Client: The target is the Colicin D immunity protein domain-containing protein from Thermaceae. Target sequence: MFHPTRLTPYLELLEEFIADRLPADVFQAHLRTLWASDTTRYPLEVRRRLEHLVAYPDPAEGSSAVELKLEADRVRLELQDLFPG
The binder is a nanobody, and both chains are numbered sequentially. Starting binder sequence: EVQLQASGGGFVQPGGSLRLSCAASGAIFKILFMGWFRQAPGKEREFVSAIIDGGELIHYYADSVKGRFTISRDNSKNTVYLQMNSLRAEDTATYYCAWEIQDSSGNLYDYWGQGTQVTVSS

Modelled complex:
Amino acid sequence: MFHPTRLTPYLELLEEFIADRLPADVFQAHLRTLWASDTTRYPLEVRRRLEHLVAYPDPAEGSSAVELKLEADRVRLELQDLFPG
Amino acid sequence: EVQLQASGGGFVQPGGSLRLSCAASGAIFKILFMGWFRQAPGKEREFVSAIIDGGELIHYYADSVKGRFTISRDNSKNTVYLQMNSLRAEDTATYYCAWEIQDSSGNLYDYWGQGTQVTVSS
Repeated sequence: MFHPTRLTPYLELLEEFIADRLPADVFQAHLRTLWASDTTRYPLEVRRRLEHLVAYPDPAEGSSAVELKLEADRVRLELQDLFPG
Repeated sequence: EVQLQASGGGFVQPGGSLRLSCAASGAIFKILFMGWFRQAPGKEREFVSAIIDGGELIHYYADSVKGRFTISRDNSKNTVYLQMNSLRAEDTATYYCAWEIQDSSGNLYDYWGQGTQVTVSS
């Protein structure tokens, strides 16, 4: 059963990263650990967005932290639009 | 209910050392993230260091503290330490520990300790 409050750890993590309070490697490691441990059955539109960030290339592999931050902010806004409140 | 107790702060001169402790009490099933954050007056809270358990424990540090701070864990005591060496005035802040814990049903919980003050002044 899905309640939007199950997104709270993800939204908090996204906000920390977007605000430059977390390095990109810490953000990615924490996000992937949260996702791997999360057994929640999310709606497809939520799962697809979180999986996109989980699978995002590491900055050391060619992507920049700026690109990752832009994607993180986009996902945060889209999730908030799906569940305003 | 899990509770975190942060301790070990104090007043120290530049170049000095302090060791912070964050001890957890309560029933703990699985700990995913154990971190330290700090906030100076008038500034946003910032990341300091963390241990993240993604199958193996990996230690992370903010660039401003690398080589000076060391995070470590004592699993037998459910305690995380932050050894702070070569302290500088800019390290002055309230330091908070935060853990992310998964219970046996798979639910995720964020816990924060009360702050402990670190003051580095000549």
Every structure here is predicted, and every verdict on binding is computed from how the modelled interface scores, not measured. Position 108 lies in CDR3. How does L108->M alter the way the binder recognises the target?

Consultant: Predicted recognition improves, by a wide margin, so M108 joins the parent sequence. The binder's L108 touches only L34 of the target, whereas M108 reaches P9, Y10, L34 and D38. Nearby, the binder's I52 also gains contact with V26, while E100 trades a hydrogen bond to H30 for simple contact with it. A likely reason is that methionine's longer, flexible, apolar side chain covers more of this surface.

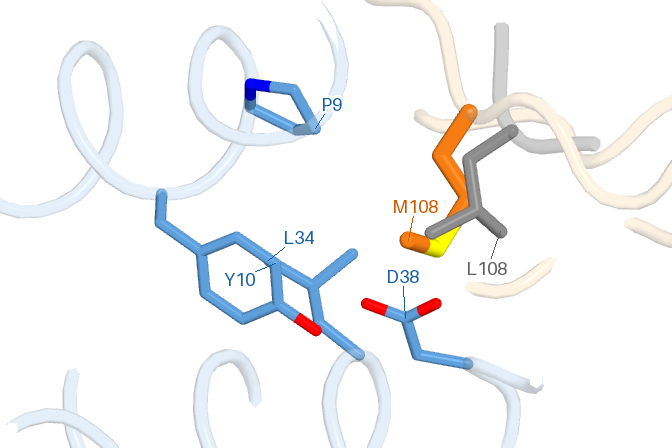
Close-up of L108->M, with the old side chain in gray, the new one in orange, and target residues P9, Y10, L34 and D38 in blue. Only one of the repeated predictions is pictured each time, with dashes for its possible hydrogen bonds; the description keeps to bonds found in a majority of the models.

Client: Next is F33 in CDR1, which rests against the target's H30. Is F33->P deleterious to binding of the target?

Consultant: Yes, strongly deleterious by prediction, and the parent sequence keeps F33. With proline there, the model no longer settles on a trustworthy arrangement of the two proteins, so there are no new contacts to compare. What is lost is an aromatic ring lying against a histidine. Proline is smaller, has no aromatic ring and stiffens the backbone, any of which could plausibly hurt.

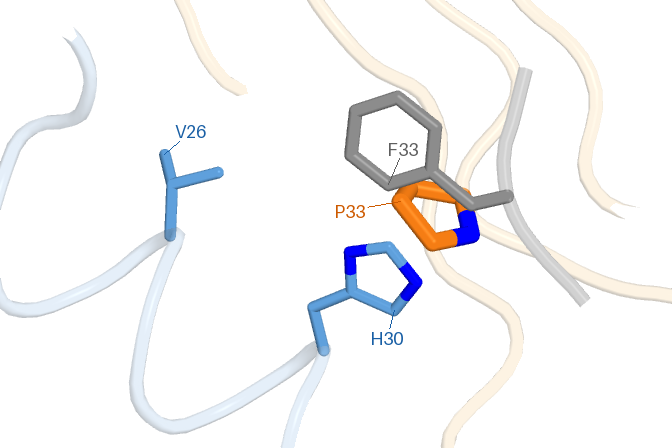
Close-up of F33->P, with the variant laid onto the earlier design's pose and target residues V26 and H30 drawn.

Client: E100 sits in CDR3 against the target's H30 and L34. Is binding to the target preserved, improved, or reduced following E100->F?

Consultant: Reduced, and severely, according to the predictions; E100 stays. Again the modelled complex is too uncertain to read contacts from. The mutation swaps a compact, negatively charged side chain for a large, uncharged aromatic one. Phenylalanine could still suit L34, so the trouble may lie in losing the acid beside H30, in the added bulk, or in both.

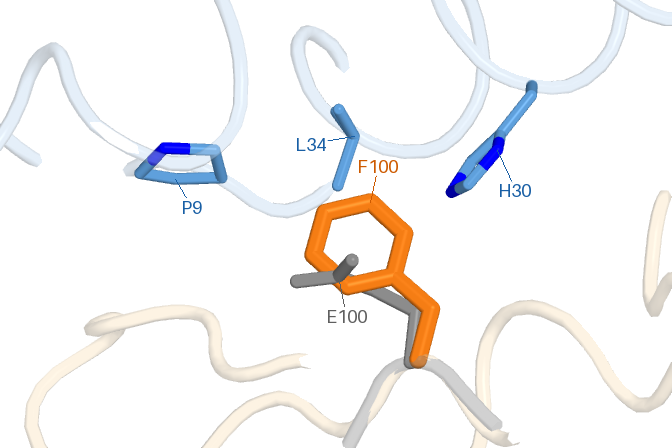
Close-up of E100->F, with the variant laid onto the earlier design's pose and target residues P9, H30 and L34 drawn.

Client: N107, also in CDR3, hydrogen-bonds to the target's R6. If we introduced N107->E, should we expect the binder to improve?

Consultant: No, no meaningful change is expected, and N107 remains in the parent sequence. The glutamate does what its charge suggests: E107 forms a salt bridge with R6 and lies against it, replacing the hydrogen bond. Yet the computed result hardly moves. One polar link to R6 seems to serve about as well as the other.

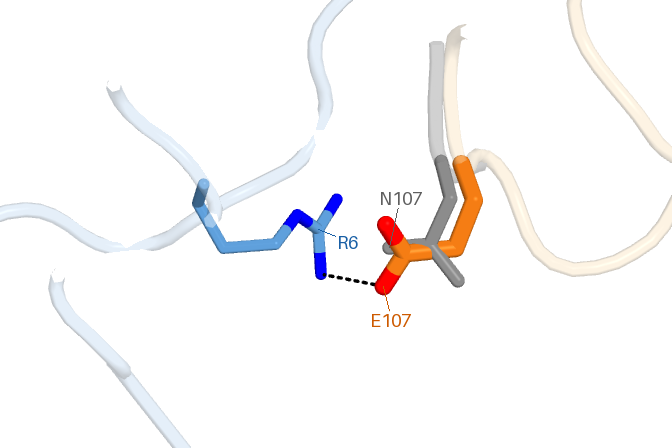
Close-up of N107->E, with target residue R6 drawn.

Client: I52 is in CDR2 and touches V26, A29 and H30 on the target. How is the thermodynamic favourability of binding affected by I52->R?

Consultant: It goes down sharply in the predictions, so I52 is kept. The isoleucine fills a largely apolar patch, and the arginine variant gives no dependable complex at all. Arginine is long and positively charged, and V26 and A29 offer nothing to balance that charge, which probably explains the loss.

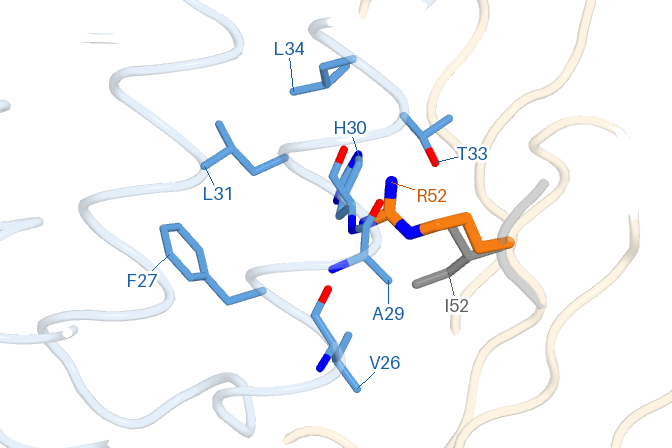
Close-up of I52->R, with the variant laid onto the earlier design's pose and target residues V26, F27, A29, H30, L31, T33 and L34 drawn.

Client: Back to position 107, where N107 still bonds to the target's R6. Would N107->Y tighten or loosen the grip on the target?

Consultant: Tighten it, by prediction, and the gain is plain; Y107 enters the parent sequence. The asparagine's hydrogen bond disappears, but the tyrosine lies against R6, and the backbones of neighbouring S105 and G106 now hydrogen-bond to that same arginine. Perhaps the larger aromatic side chain, together with those backbone bonds, makes up for the lost one.

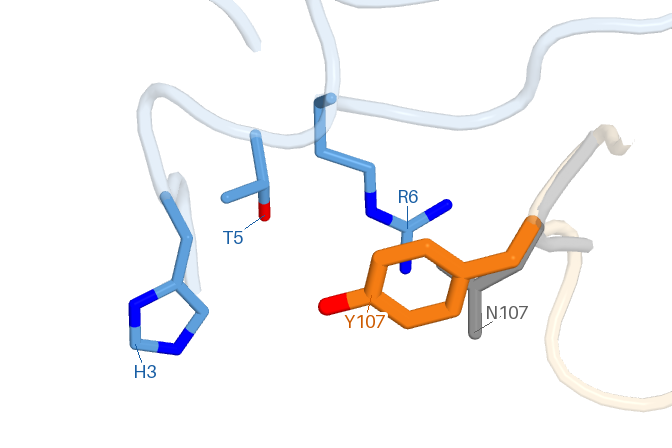
Close-up of N107->Y, with target residues H3, T5 and R6 drawn.

Client: D110, near the end of CDR3, sits close to the target's E12. How does D110->T alter the way the binder recognises the target?

Consultant: Predicted recognition improves, again plainly, and T110 is carried forward. D110 and E12 are both negatively charged, so they should repel each other. T110 makes only slight contact with E12, so the benefit probably comes from removing that repulsion, not from a new attraction.

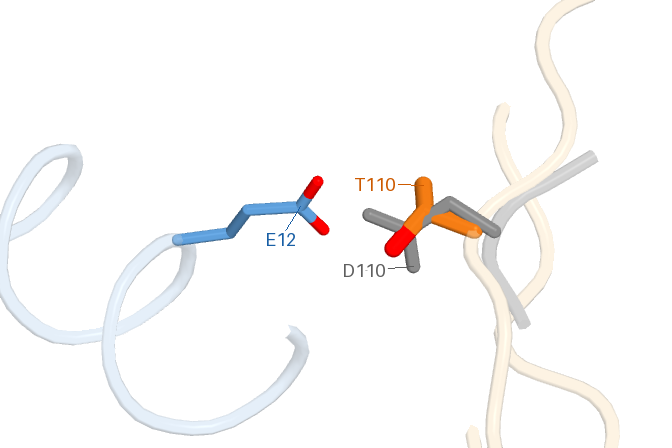
Close-up of D110->T, with target residue E12 drawn.

Client: L32, in CDR1, contacts T33 and S37 of the target. Is L32->Y deleterious to binding of the target?

Consultant: Yes, highly deleterious by prediction, and the parent sequence keeps L32. No reliable arrangement emerges with tyrosine in place. Tyrosine is bulkier than leucine and carries a polar hydroxyl, so it may simply be too large for the space leucine occupies.

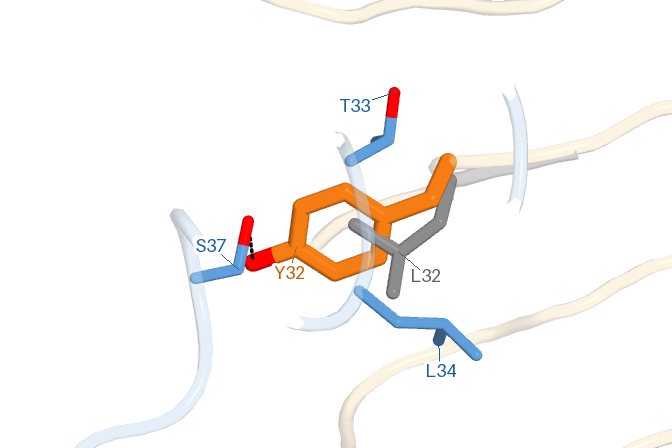
Close-up of L32->Y, with target residues T33, L34 and S37 drawn.

Client: E100 still touches H30 and L34 of the target. Is binding to the target preserved, improved, or reduced following E100->L?

Consultant: Reduced, by a large amount in the predictions, so E100 stays. Here the binder is modelled in a different position, with L100 against the target's W35 instead of H30 and L34. Leucine is much smaller than phenylalanine, yet both fail badly. That makes excess bulk a weaker explanation and points towards the loss of the acidic group.

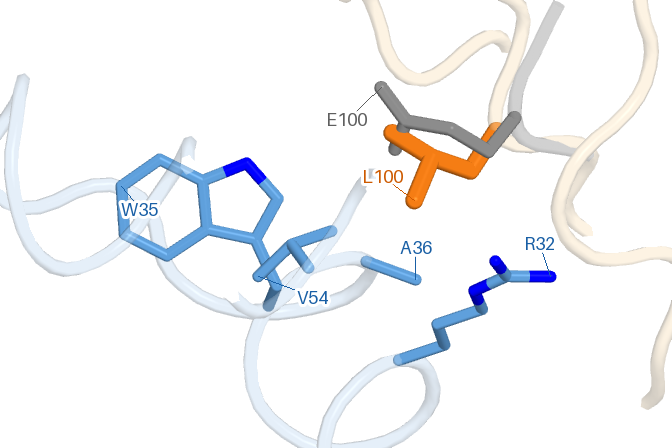
Close-up of E100->L, with the old binder laid onto the new pose and target residues R32, W35, A36 and V54 drawn.

Client: Y107 now lies against the target's R6. If we introduced Y107->H, should we expect the binder to improve?

Consultant: No, the predictions show no meaningful change, and Y107 is retained. H107 keeps contact with R6 and adds a hydrogen bond to it, while the backbone bond from G106 to R6 is lost. One polar contact is gained and another given up, which fits a level result.

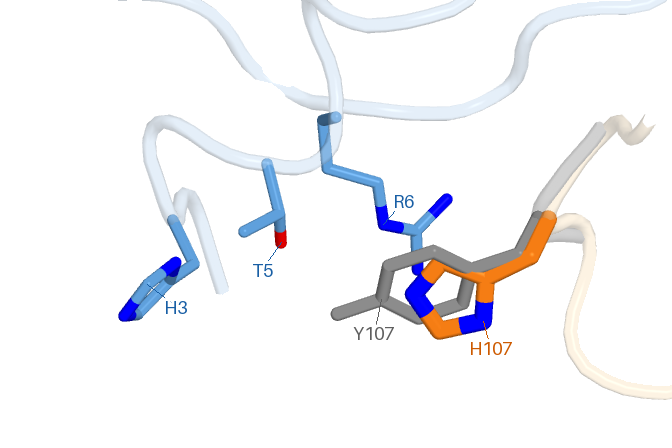
Close-up of Y107->H, with target residues H3, T5 and R6 drawn.

Client: Q102, in CDR3, lies against the target's S37 and hydrogen-bonds to its backbone. How is the thermodynamic favourability of binding affected by Q102->R?

Consultant: It goes down, clearly though not drastically, in the predictions; Q102 stays. R102 finds a salt bridge with the target's E12, a sensible pairing of opposite charges, but the binder shifts to a different pose and the contacts with S37 are gone. The new charge pair apparently doesn't repay what the shift costs.

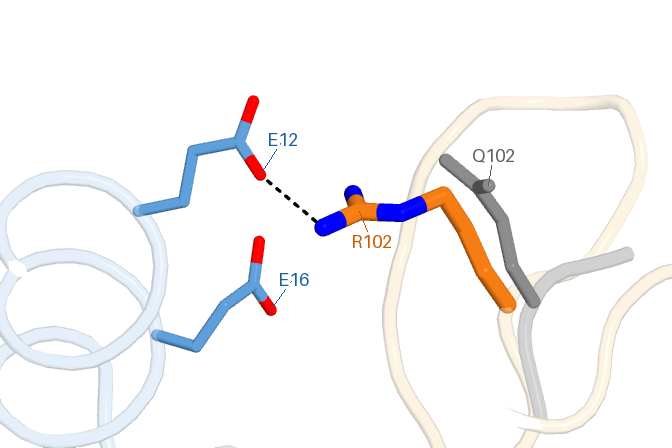
Close-up of Q102->R, with the old binder laid onto the new pose and target residues E12 and E16 drawn.

Client: At position 52, the isoleucine still covers V26, A29 and H30 of the target. Would I52->K tighten or loosen the grip on the target?

Consultant: Loosen it, and by a lot, in the predictions, so I52 remains. As with arginine, the model finds no complex it can trust. Lysine is slimmer at its tip but equally charged, which suggests that positive charge is what this apolar patch tolerates poorly.

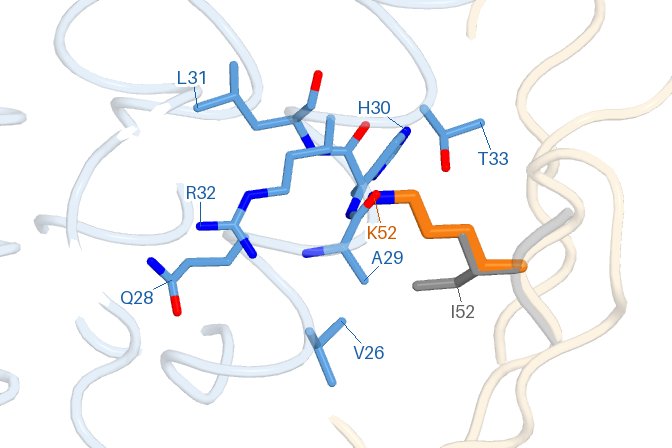
Close-up of I52->K, with the variant laid onto the earlier design's pose and target residues V26, Q28, A29, H30, L31, R32 and T33 drawn.

Client: What about restoring the original residue at 107, now that T110 is present? How does Y107->N alter the way the binder recognises the target?

Consultant: Predicted recognition is essentially unchanged, and the parent sequence keeps Y107. N107 regains its hydrogen bond to the target's R6, but contact with the tyrosine ring and G106's backbone bond are lost. Tyrosine's earlier advantage over asparagine doesn't clearly show here, so it is best held loosely.

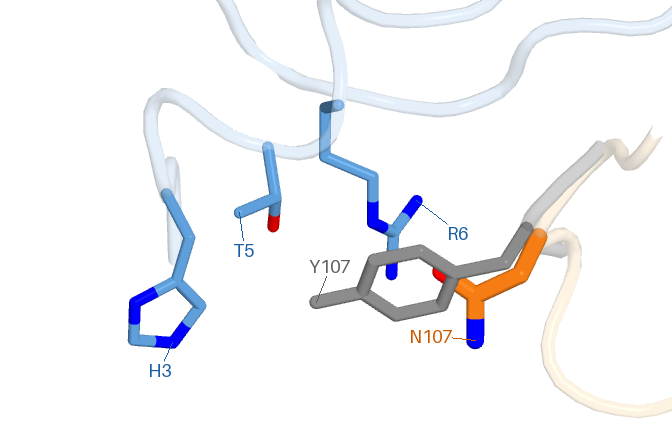
Close-up of Y107->N, with target residues H3, T5 and R6 drawn.

Client: Then an apolar option beside the target's R6. Is Y107->L deleterious to binding of the target?

Consultant: No, it is neutral by prediction, and Y107 stays. L107 still lies against R6, though G106's backbone bond to it is lost once more. With neither an aromatic ring nor a polar group, leucine performs about as well, so this position appears forgiving.

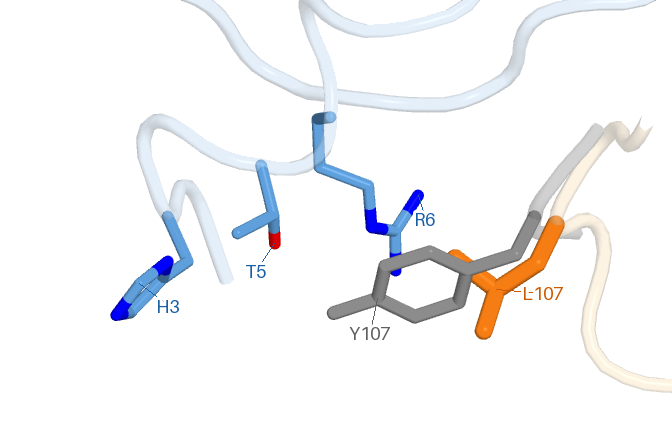
Close-up of Y107->L, with target residues H3, T5 and R6 drawn.

Client: M108 now contacts P9, L34 and D38 of the target. Is binding to the target preserved, improved, or reduced following M108->A?

Consultant: Reduced, plainly, in the predictions, so M108 is kept. A108 reaches only P9. Around it, L32 moves from S37 to L34, and E100 regains a hydrogen bond to H30 but loses L34. Alanine is probably too short to cover the surface that methionine does, and the regained bond doesn't make up for it.

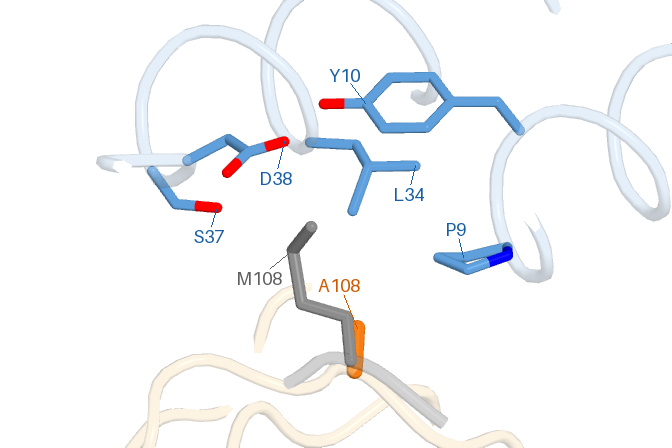
Close-up of M108->A, with target residues P9, Y10, L34, S37 and D38 drawn.

Client: Last, L32 beside the target's T33 and S37. If we introduced L32->I, should we expect the binder to improve?

Consultant: No, expect a steep decline by prediction; L32 stays. I32 keeps T33 but loses S37. Elsewhere I52 swaps V26 for T33, M108 gains S37, and E100 gains a hydrogen bond to H30. Isoleucine matches leucine in size and polarity and differs in branching, so shape may matter, but these modest changes don't explain so large a drop.

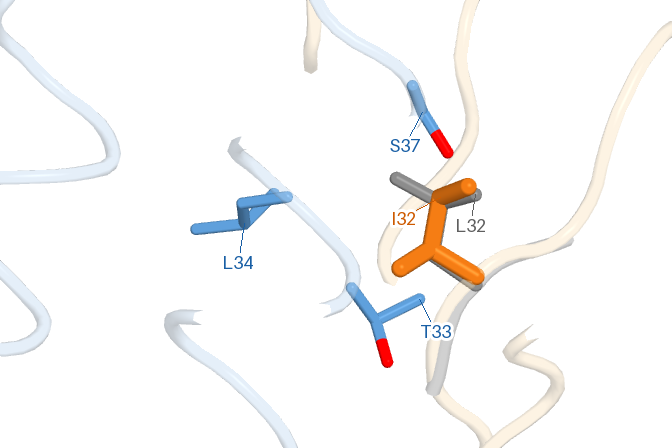
Close-up of L32->I, with target residues T33, L34 and S37 drawn.

Client: Which sequence stands at the end?

Consultant: The best design carries L108->M, N107->Y and D110->T, and is predicted to be far better than the start. Final binder sequence: EVQLQASGGGFVQPGGSLRLSCAASGAIFKILFMGWFRQAPGKEREFVSAIIDGGELIHYYADSVKGRFTISRDNSKNTVYLQMNSLRAEDTATYYCAWEIQDSSGYMYTYWGQGTQVTVSS

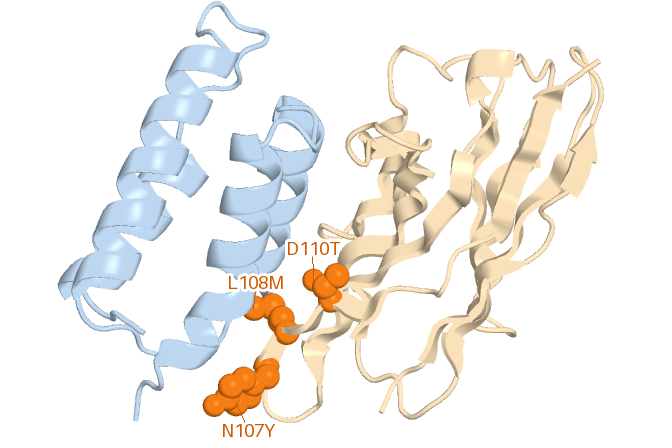
The whole final complex, with the target in pale blue, the binder in pale orange, and the side chains that differ from the start shown as orange spheres.

Client: So what does this target want from a binder?

Consultant: The predictions favor an apolar CDR core on the target's helices. Position 52 should stay apolar against V26, A29 and H30, since both positively charged replacements fail. Position 32 wants leucine itself; tyrosine and even isoleucine do badly. Position 33 favors phenylalanine against H30, though only proline is tested there. Position 108 rewards a long, flexible apolar side chain near P9, L34 and D38: methionine beats both leucine and alanine.

Polar needs are specific. Position 100 favors glutamate beside H30 and L34, and apolar replacements are best avoided. Glutamine at 102 suits S37, and arginine there is predicted to shift the binder. Near E12, avoid negative charge at 110. Position 107, facing R6, accepts many side chains, so tyrosine is a reasonable choice but not a firm requirement.

The framework also contributes, though no mutation tests it: F37, F47 and Y60 cover the apolar stretch around L22, P23, V26 and A29, while E44 and R45 form salt bridges with R21 and E16. Keeping those residues is the cautious choice.